# Fitting a nanobody to a bacterial IPT/TIG domain-containing protein

How can a binder grip a surface that offers little charge? This site, on an IPT/TIG domain-containing protein from Betaproteobacteria, consists of strands and a short loop rich in small and aliphatic residues. A nanobody must cover these nonpolar groups while satisfying the polar backbone atoms it buries. All structures and outcomes here are computed, and none comes from an experiment.

Target sequence: MNFLKLRRVVWATLFVCGTAMAAPHASVPSVATVGRPVAVTGGGFNPGALISVRVTGPGDTVSMAAVVVAADGSLTHTLVVAQDGAHRVQLLLADGSAATPELLFQATR

Starting nanobody: EVQLVESGGGLVQAGGSLRLSCVASGILIRNHVMAWYRQPPGNERDWVATIFGDITRYADSVKGRFTVSRDNAKNTLYLQMNSLEPEDTATYYCWDMLYDIWGQGTLVTVSS

This is the structural model for those sequences.
Amino acid sequence: MNFLKLRRVVWATLFVCGTAMAAPHASVPSVATVGRPVAVTGGGFNPGALISVRVTGPGDTVSMAAVVVAADGSLTHTLVVAQDGAHRVQLLLADGSAATPELLFQATR
Amino acid sequence: EVQLVESGGGLVQAGGSLRLSCVASGILIRNHVMAWYRQPPGNERDWVATIFGDITRYADSVKGRFTVSRDNAKNTLYLQMNSLEPEDTATYYCWDMLYDIWGQGTLVTVSS
Repeated sequence: MNFLKLRRVVWATLFVCGTAMAAPHASVPSVATVGRPVAVTGGGFNPGALISVRVTGPGDTVSMAAVVVAADGSLTHTLVVAQDGAHRVQLLLADGSAATPELLFQATR
Repeated sequence: EVQLVESGGGLVQAGGSLRLSCVASGILIRNHVMAWYRQPPGNERDWVATIFGDITRYADSVKGRFTVSRDNAKNTLYLQMNSLEPEDTATYYCWDMLYDIWGQGTLVTVSS
């Protein structure tokens, strides 16, 4: 049974704390080298949030880690992949919903 | 095959406590992001709590009353539920985020 979640209606409440709350965003290099570090970086997250980083690679292989968002709303996570080919990176909130659009990269040898 | 089996549900009076268990088999759950969800009768499944290592996060409706924990030696996830309210009546499900698999659920009924 997969997540049963409604399309998120953005009821985002903007908090005026001297910082504008942008939507969460993240990026990864579109091409990476097998066995070498790949940086996933992002911002606009709620400080202290737990973000799960779920990576799906060739053959539907999966791996996971999690990071806690920094006080400035940023995150950085380093990953290393073992297979060449297409990889998908999901950044997930504690409730399992997507925090950002899915990231894609190709790993080469 | 990977299975998650919840237990410990039952009937309890408001203000009471229950401890739910989720026993995993076929995999080790250490280093997985694990969660509890609940589905009230006739409603959608709601997130309750998430755990990764020693890090925990809770839905606002249960903060201070519920505690998620894990015993890696027993390969078991727990949910300690205190100060139960009738609104906590639901079927409670355990979830493994890595494999996206769910248990069958355990029913908790809180009577006033």

Residues are numbered sequentially along each chain, without an antibody numbering scheme. Each mutant is made from the working design, the best so far, and compared with it.

## Mutant 1

Problem. In the binder's CDR3 loop, Leu98 lies against target Val62, Ser63 and Met64, and its backbone hydrogen-bonds to target Arg54. What happens with tyrosine in place of Leu98?

Solution. The mutant underperforms badly in silico. Tyrosine still touches Ser63 and Met64 but loses Val62 and the hydrogen bond, and binder Tyr99 also leaves Val62. The larger ring probably shifts this stretch of the loop.

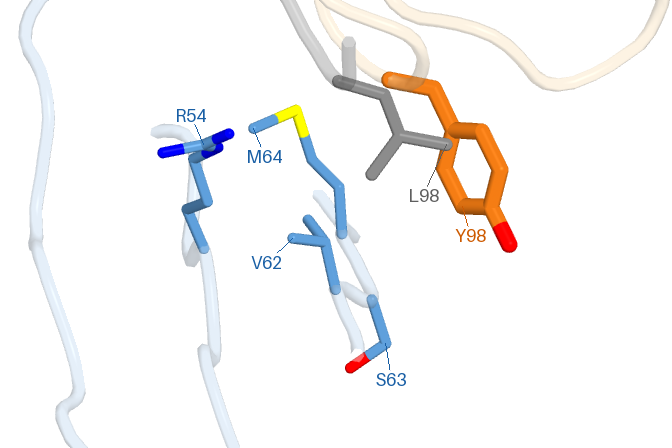
Tyrosine (orange) in place of Leu98 (gray), with target Arg54, Val62, Ser63 and Met64 in blue. Here and below, any dashes link polar atoms that lie close in one sampled model; a bond that most other predictions lack is treated as absent in the text.

## Mutant 2

Problem. Binder Thr50, in CDR2, touches target Ala94 and hydrogen-bonds to its backbone. How does isoleucine in place of Thr50 fare?

Solution. It underperforms by a wide margin in silico, and the nanobody has no reliable placement on the target. Isoleucine keeps threonine's branching but is larger and lacks the hydroxyl, so it may crowd the target loop while leaving a backbone group unpaired.

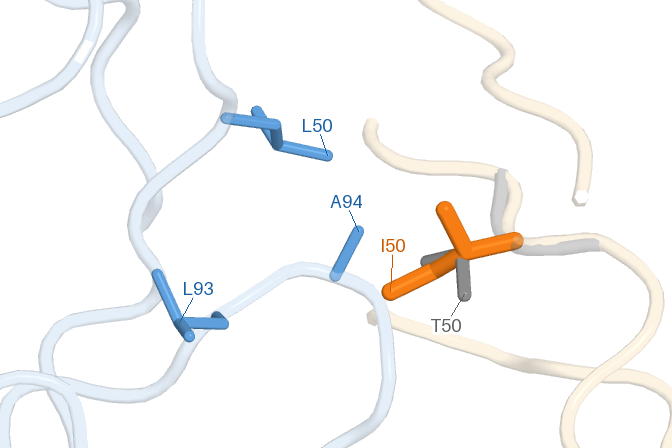
Isoleucine in place of Thr50, overlaid on the earlier pose beside target Leu50, Leu93 and Ala94.

## Mutant 3

Problem. Binder Leu98 rests on the target strand from Val62 to Met64. What does phenylalanine in place of Leu98 do?

Solution. This replacement underperforms in silico. Phenylalanine retains the strand contacts and the backbone bond to target Arg54, yet binder Tyr99 again loses target Val62. The cost appears to fall on a neighbour, and it arises even without tyrosine's hydroxyl.

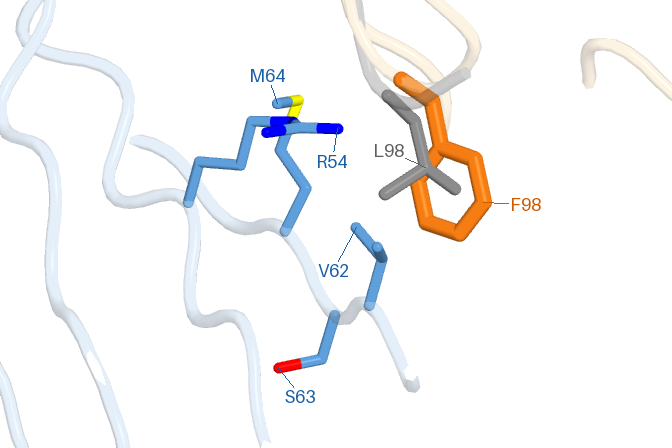
Phenylalanine in place of Leu98, with target Arg54, Val62, Ser63 and Met64.

## Mutant 4

Problem. Binder Thr50 meets the target loop at Ala94. What follows from proline in place of Thr50?

Solution. In silico, the mutant underperforms severely, with no dependable bound arrangement to inspect. Proline has neither a hydroxyl nor a backbone NH, so it probably forfeits the bond to Ala94 and may distort the binder's own strand.

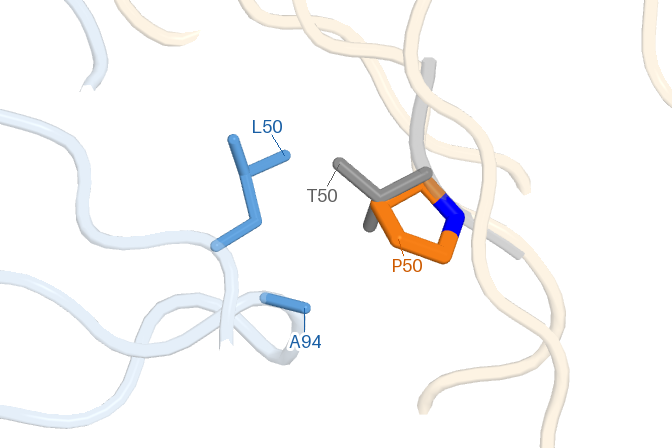
Proline in place of Thr50, overlaid on the earlier pose beside target Leu50 and Ala94.

## Mutant 5

Problem. Binder Arg57, in CDR2, hydrogen-bonds to the backbone of target Gly48 and touches target Ala94. How does lysine in place of Arg57 compare?

Solution. Lysine underperforms in silico. It keeps both interactions and adds contact with target Leu50, so the contacts do not explain the result. Arginine's flat guanidinium group may offer better hydrogen-bond geometry.

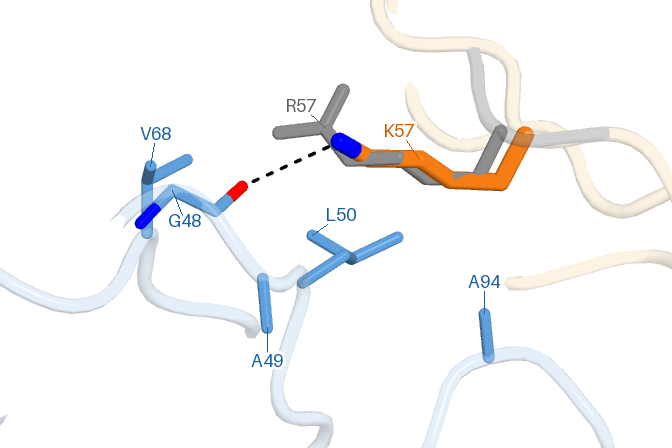
Lysine in place of Arg57, near target Gly48, Leu50 and Ala94.

## Mutant 6

Problem. Binder Val33, in CDR1, sits against target Met64. What is the effect of arginine in place of Val33?

Solution. The mutant underperforms heavily in silico, and its position on the target is uncertain. A long, charged side chain probably cannot fit where compact valine meets methionine.

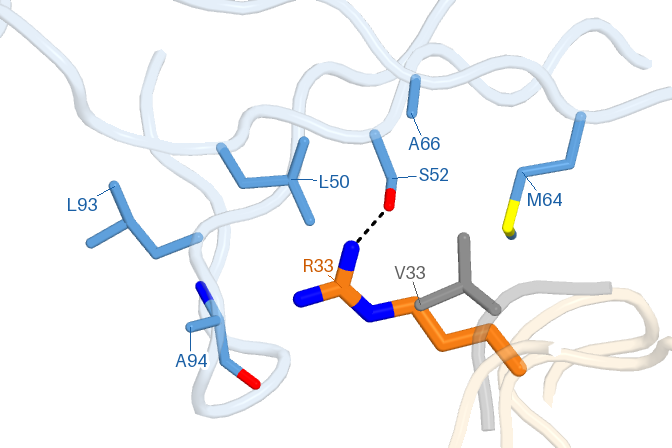
Arginine in place of Val33, near target Ser52, Met64 and Ala94.

## Mutant 7

Problem. Binder Ile55, in CDR2, covers target Leu50 and Val68. What happens with leucine in place of Ile55?

Solution. It outperforms the working design in silico, and Leu55 is carried forward. Leucine touches the same hydrophobic pair, so the contacts leave the gain unexplained. The two isomers branch at different carbons, which could subtly alter the fit.

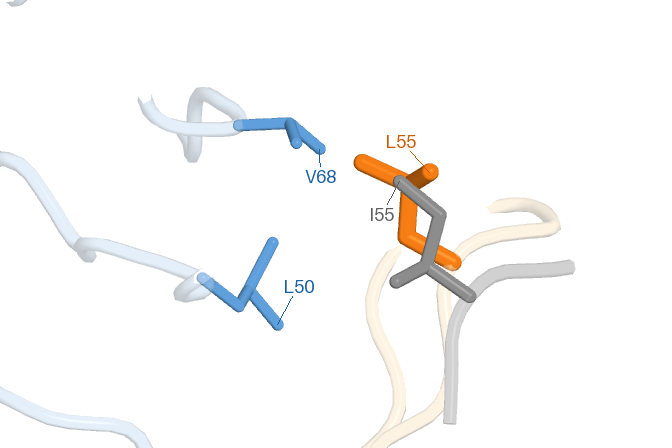
Leucine in place of Ile55, with target Leu50 and Val68.

## Mutant 8

Problem. In the working design, Phe52 of CDR2 lies over target Ala65 and Ala66. How does tyrosine in place of Phe52 fare?

Solution. Tyrosine outperforms phenylalanine in silico and joins the working design. Its ring covers the same alanines, whose small side chains allow a close approach. No new hydrogen bond appears, so the hydroxyl's contribution is unclear, though it may suit a partly exposed ring edge.

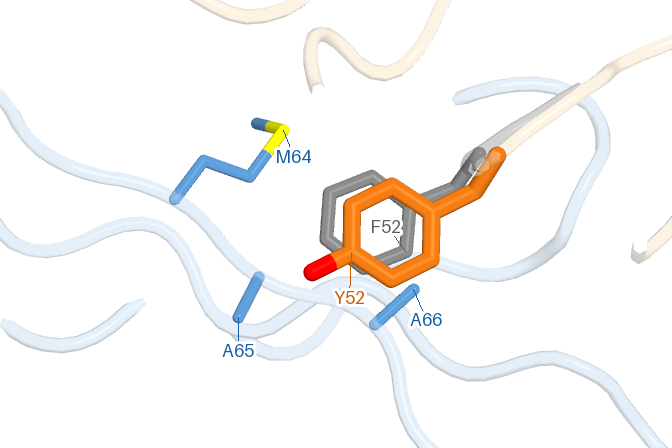
Tyrosine in place of Phe52, with target Met64, Ala65 and Ala66.

## Mutant 9

Problem. Binder Asp100, in CDR3, makes no consistent contact with the target. What does glutamate in place of Asp100 do?

Solution. This mutant outperforms the working design in silico, so Glu100 is kept. Glutamate lies against target Arg54 and forms a salt bridge with it. Binder Met97 also gains a backbone hydrogen bond to Arg54 and contact with target Ser52. The extra methylene probably brings the charges within reach and helps seat the loop.

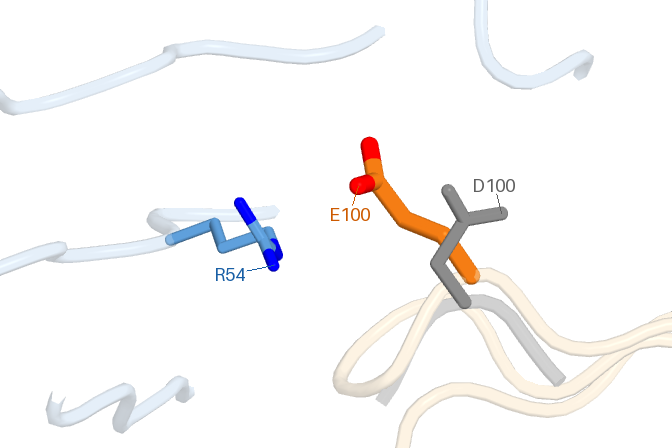
Glutamate in place of Asp100, with target Arg54.

## Mutant 10

Problem. Binder Tyr52 spreads its ring across target Ala65 and Ala66. What follows from arginine in place of Tyr52?

Solution. The replacement underperforms sharply in silico, and no trustworthy complex emerges. The alanines offer no countercharge, so arginine likely pays for shedding water while giving up the ring's broad contact.

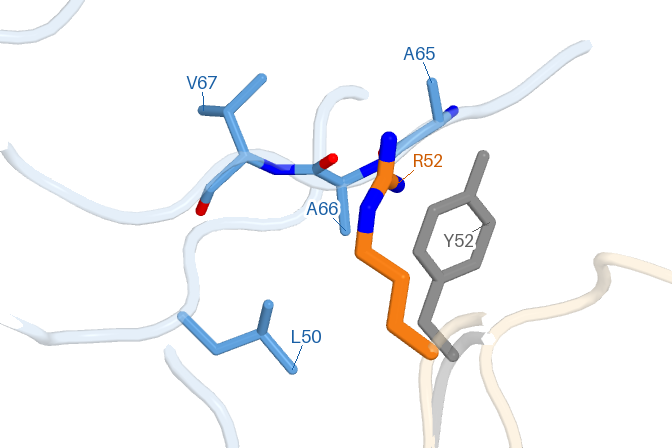
Arginine in place of Tyr52, overlaid on the earlier pose beside target Ala65, Ala66 and Val67.

## Mutant 11

Problem. Target Ala65 and Ala66 remain the partners of binder Tyr52. How does aspartate in place of Tyr52 compare?

Solution. Aspartate also underperforms greatly in silico, leaving the binding geometry unresolved. It is short and strongly hydrated. Since both charges fare poorly, this patch seems to favor a neutral ring.

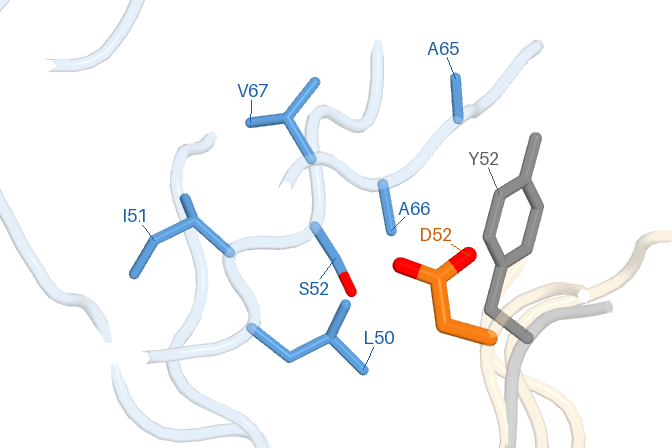
Aspartate in place of Tyr52, overlaid on the earlier pose beside target Leu50, Ala65 and Ala66.

## Mutant 12

Problem. With Tyr52, Leu55 and Glu100 now in the binder, its Leu98 still contacts target Arg54 and Val62 through Met64. What does tyrosine in place of Leu98 do in this setting?

Solution. It underperforms in silico. This time tyrosine preserves those contacts and adds a hydrogen bond to the Val62 backbone, but binder Tyr99 still loses Val62. The added bond apparently cannot repay the disturbed packing.

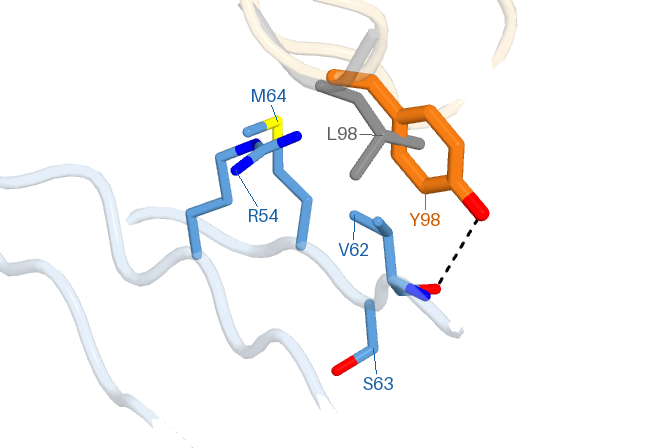
Tyrosine in place of Leu98, with target Arg54, Val62, Ser63 and Met64.

## Mutant 13

Problem. Binder Thr50 hydrogen-bonds to the backbone of target Ala94. What is the effect of glutamate in place of Thr50?

Solution. The mutant underperforms drastically in silico and cannot be placed with confidence. Glutamate is polar, but its carboxylate cannot donate a hydrogen bond and might repel target Asp95. Like isoleucine and proline, it lacks the small hydroxyl-bearing side chain that seems to fit here.

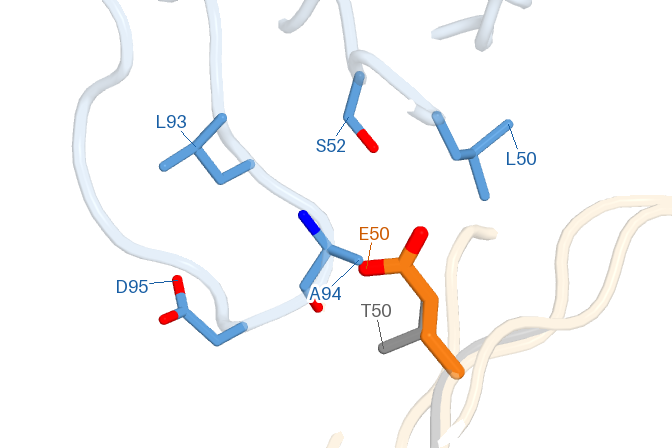
Glutamate in place of Thr50, overlaid on the earlier pose beside target Leu93, Ala94 and Asp95.

## Mutant 14

Problem. Binder Met97, in CDR3, reaches target Ser52, Met64 and Leu92, while its backbone bonds to target Arg54. What happens with leucine in place of Met97?

Solution. In silico, leucine underperforms. It holds the other contacts but loses Ser52, and binder Trp95 parts from target Gly96. Methionine's flexible, unbranched chain probably fits among these residues more easily.

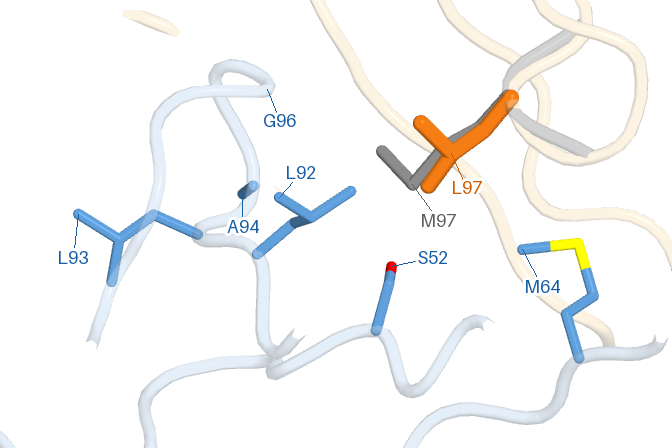
Leucine in place of Met97, near target Ser52, Met64, Leu92 and Gly96.

## Mutant 15

Problem. Binder Leu55 rests against target Leu50 and Val68. How does isoleucine in place of Leu55, restoring the starting residue, fare?

Solution. The two designs perform about equally in silico, and Leu55 stays. The contacts are unchanged. Leucine's earlier advantage may depend on the surrounding residues, or may be less robust than it first appears.

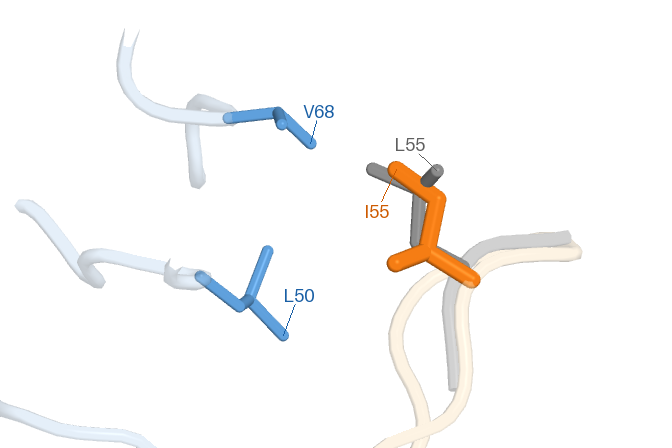
Isoleucine in place of Leu55, with target Leu50 and Val68.

## Mutant 16

Problem. Binder Leu98 spans target Val62, Ser63 and Met64. What follows from isoleucine in place of Leu98?

Solution. This mutant underperforms by a large margin in silico. Isoleucine keeps Val62, Met64 and the backbone bond to target Arg54 but loses Ser63. Binder Trp95, Met97 and Tyr99 lose target Gly96, Ser52 and Val62, respectively. Branching next to the backbone probably reshapes CDR3, even at equal side-chain size.

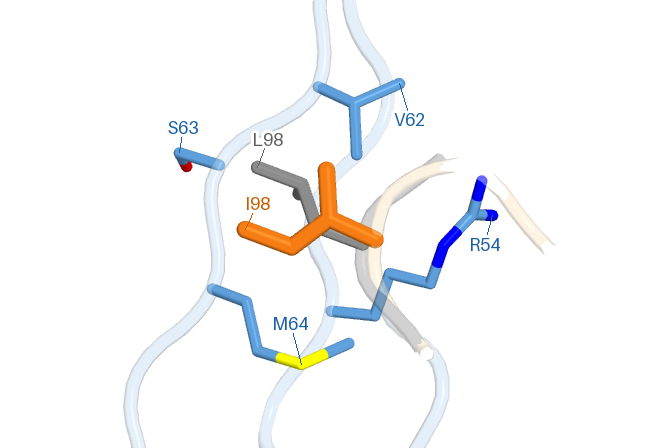
Isoleucine in place of Leu98, with target Arg54, Val62, Ser63 and Met64.

## Mutant 17

Problem. Binder Val33 makes a nonpolar contact with target Met64. What does tyrosine in place of Val33 do?

Solution. It underperforms severely in silico, with no convincing bound orientation. Tyrosine is neutral yet fares badly as arginine does, which suggests that bulk is their shared difficulty.

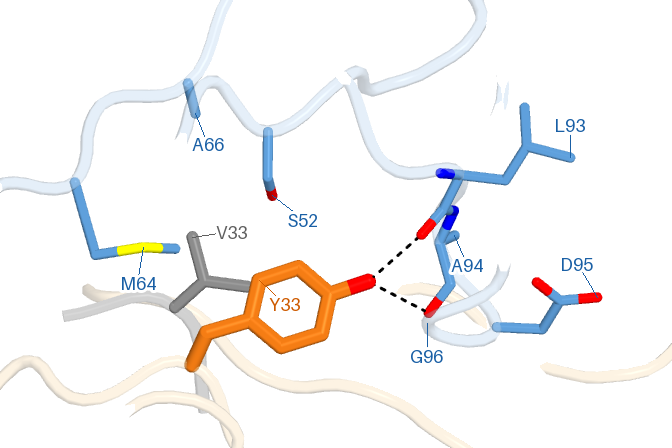
Tyrosine in place of Val33, near target Met64, Leu93 and Ala94.

## Mutant 18

Problem. Binder Leu98 adjoins target Val62 through Met64 and bonds through its backbone to target Arg54. How does tryptophan in place of Leu98 compare?

Solution. Tryptophan underperforms heavily in silico. It keeps leucine's contacts, but binder Tyr99 loses Val62, as with every replacement tried here. Leucine's shape seems to let both neighbours reach the strand, although this shared loss does not explain why the penalties differ.

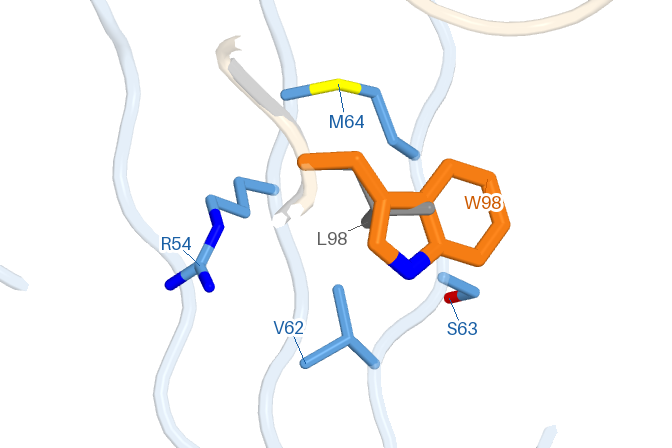
Tryptophan in place of Leu98, with target Arg54, Val62, Ser63 and Met64.

## What this target wants from a binder

The best design carries tyrosine in place of Phe52, leucine in place of Ile55 and glutamate in place of Asp100. It far outperforms the starting nanobody in silico, and its interface is predicted with confidence.

Final nanobody: EVQLVESGGGLVQAGGSLRLSCVASGILIRNHVMAWYRQPPGNERDWVATIYGDLTRYADSVKGRFTVSRDNAKNTLYLQMNSLEPEDTATYYCWDMLYEIWGQGTLVTVSS

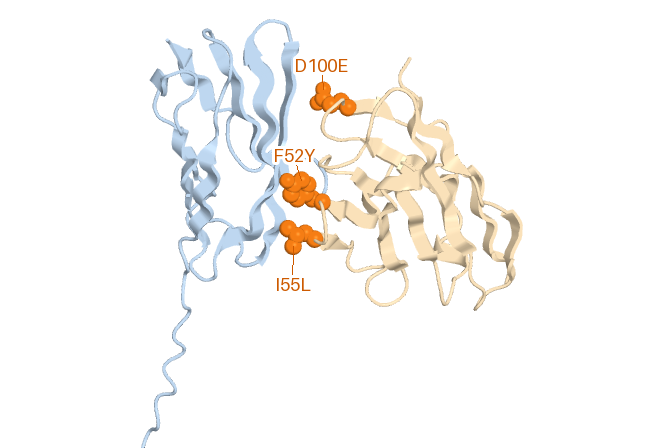
The final complex, with the target pale blue, the binder pale orange and the side chains that differ from the start as orange spheres.

In the binder's CDR3, the predictions favor flexible methionine at 97, leucine at 98 with Tyr99 beside it, and glutamate at 100 to reach target Arg54. In CDR2, they favor threonine at 50 and arginine at 57 for hydrogen bonds to the target backbone, tyrosine at 52 over the target's alanines, and leucine at 55, where isoleucine is comparable in the final setting. Compact Val33 suits the contact with target Met64. Binder Tyr37, Trp47 and Trp95 engage the target loop from Ala94 to Gly96, though they and Tyr99 remain untested.

The predictions disfavor bulk at binder position 33, loss of threonine at 50, charge at 52, lysine at 57, leucine at 97, and aromatic rings or isoleucine at 98. Overall, predicted binding is best when the close nonpolar fit and backbone hydrogen bonds are preserved and an acidic side chain is long enough to meet the target's arginine.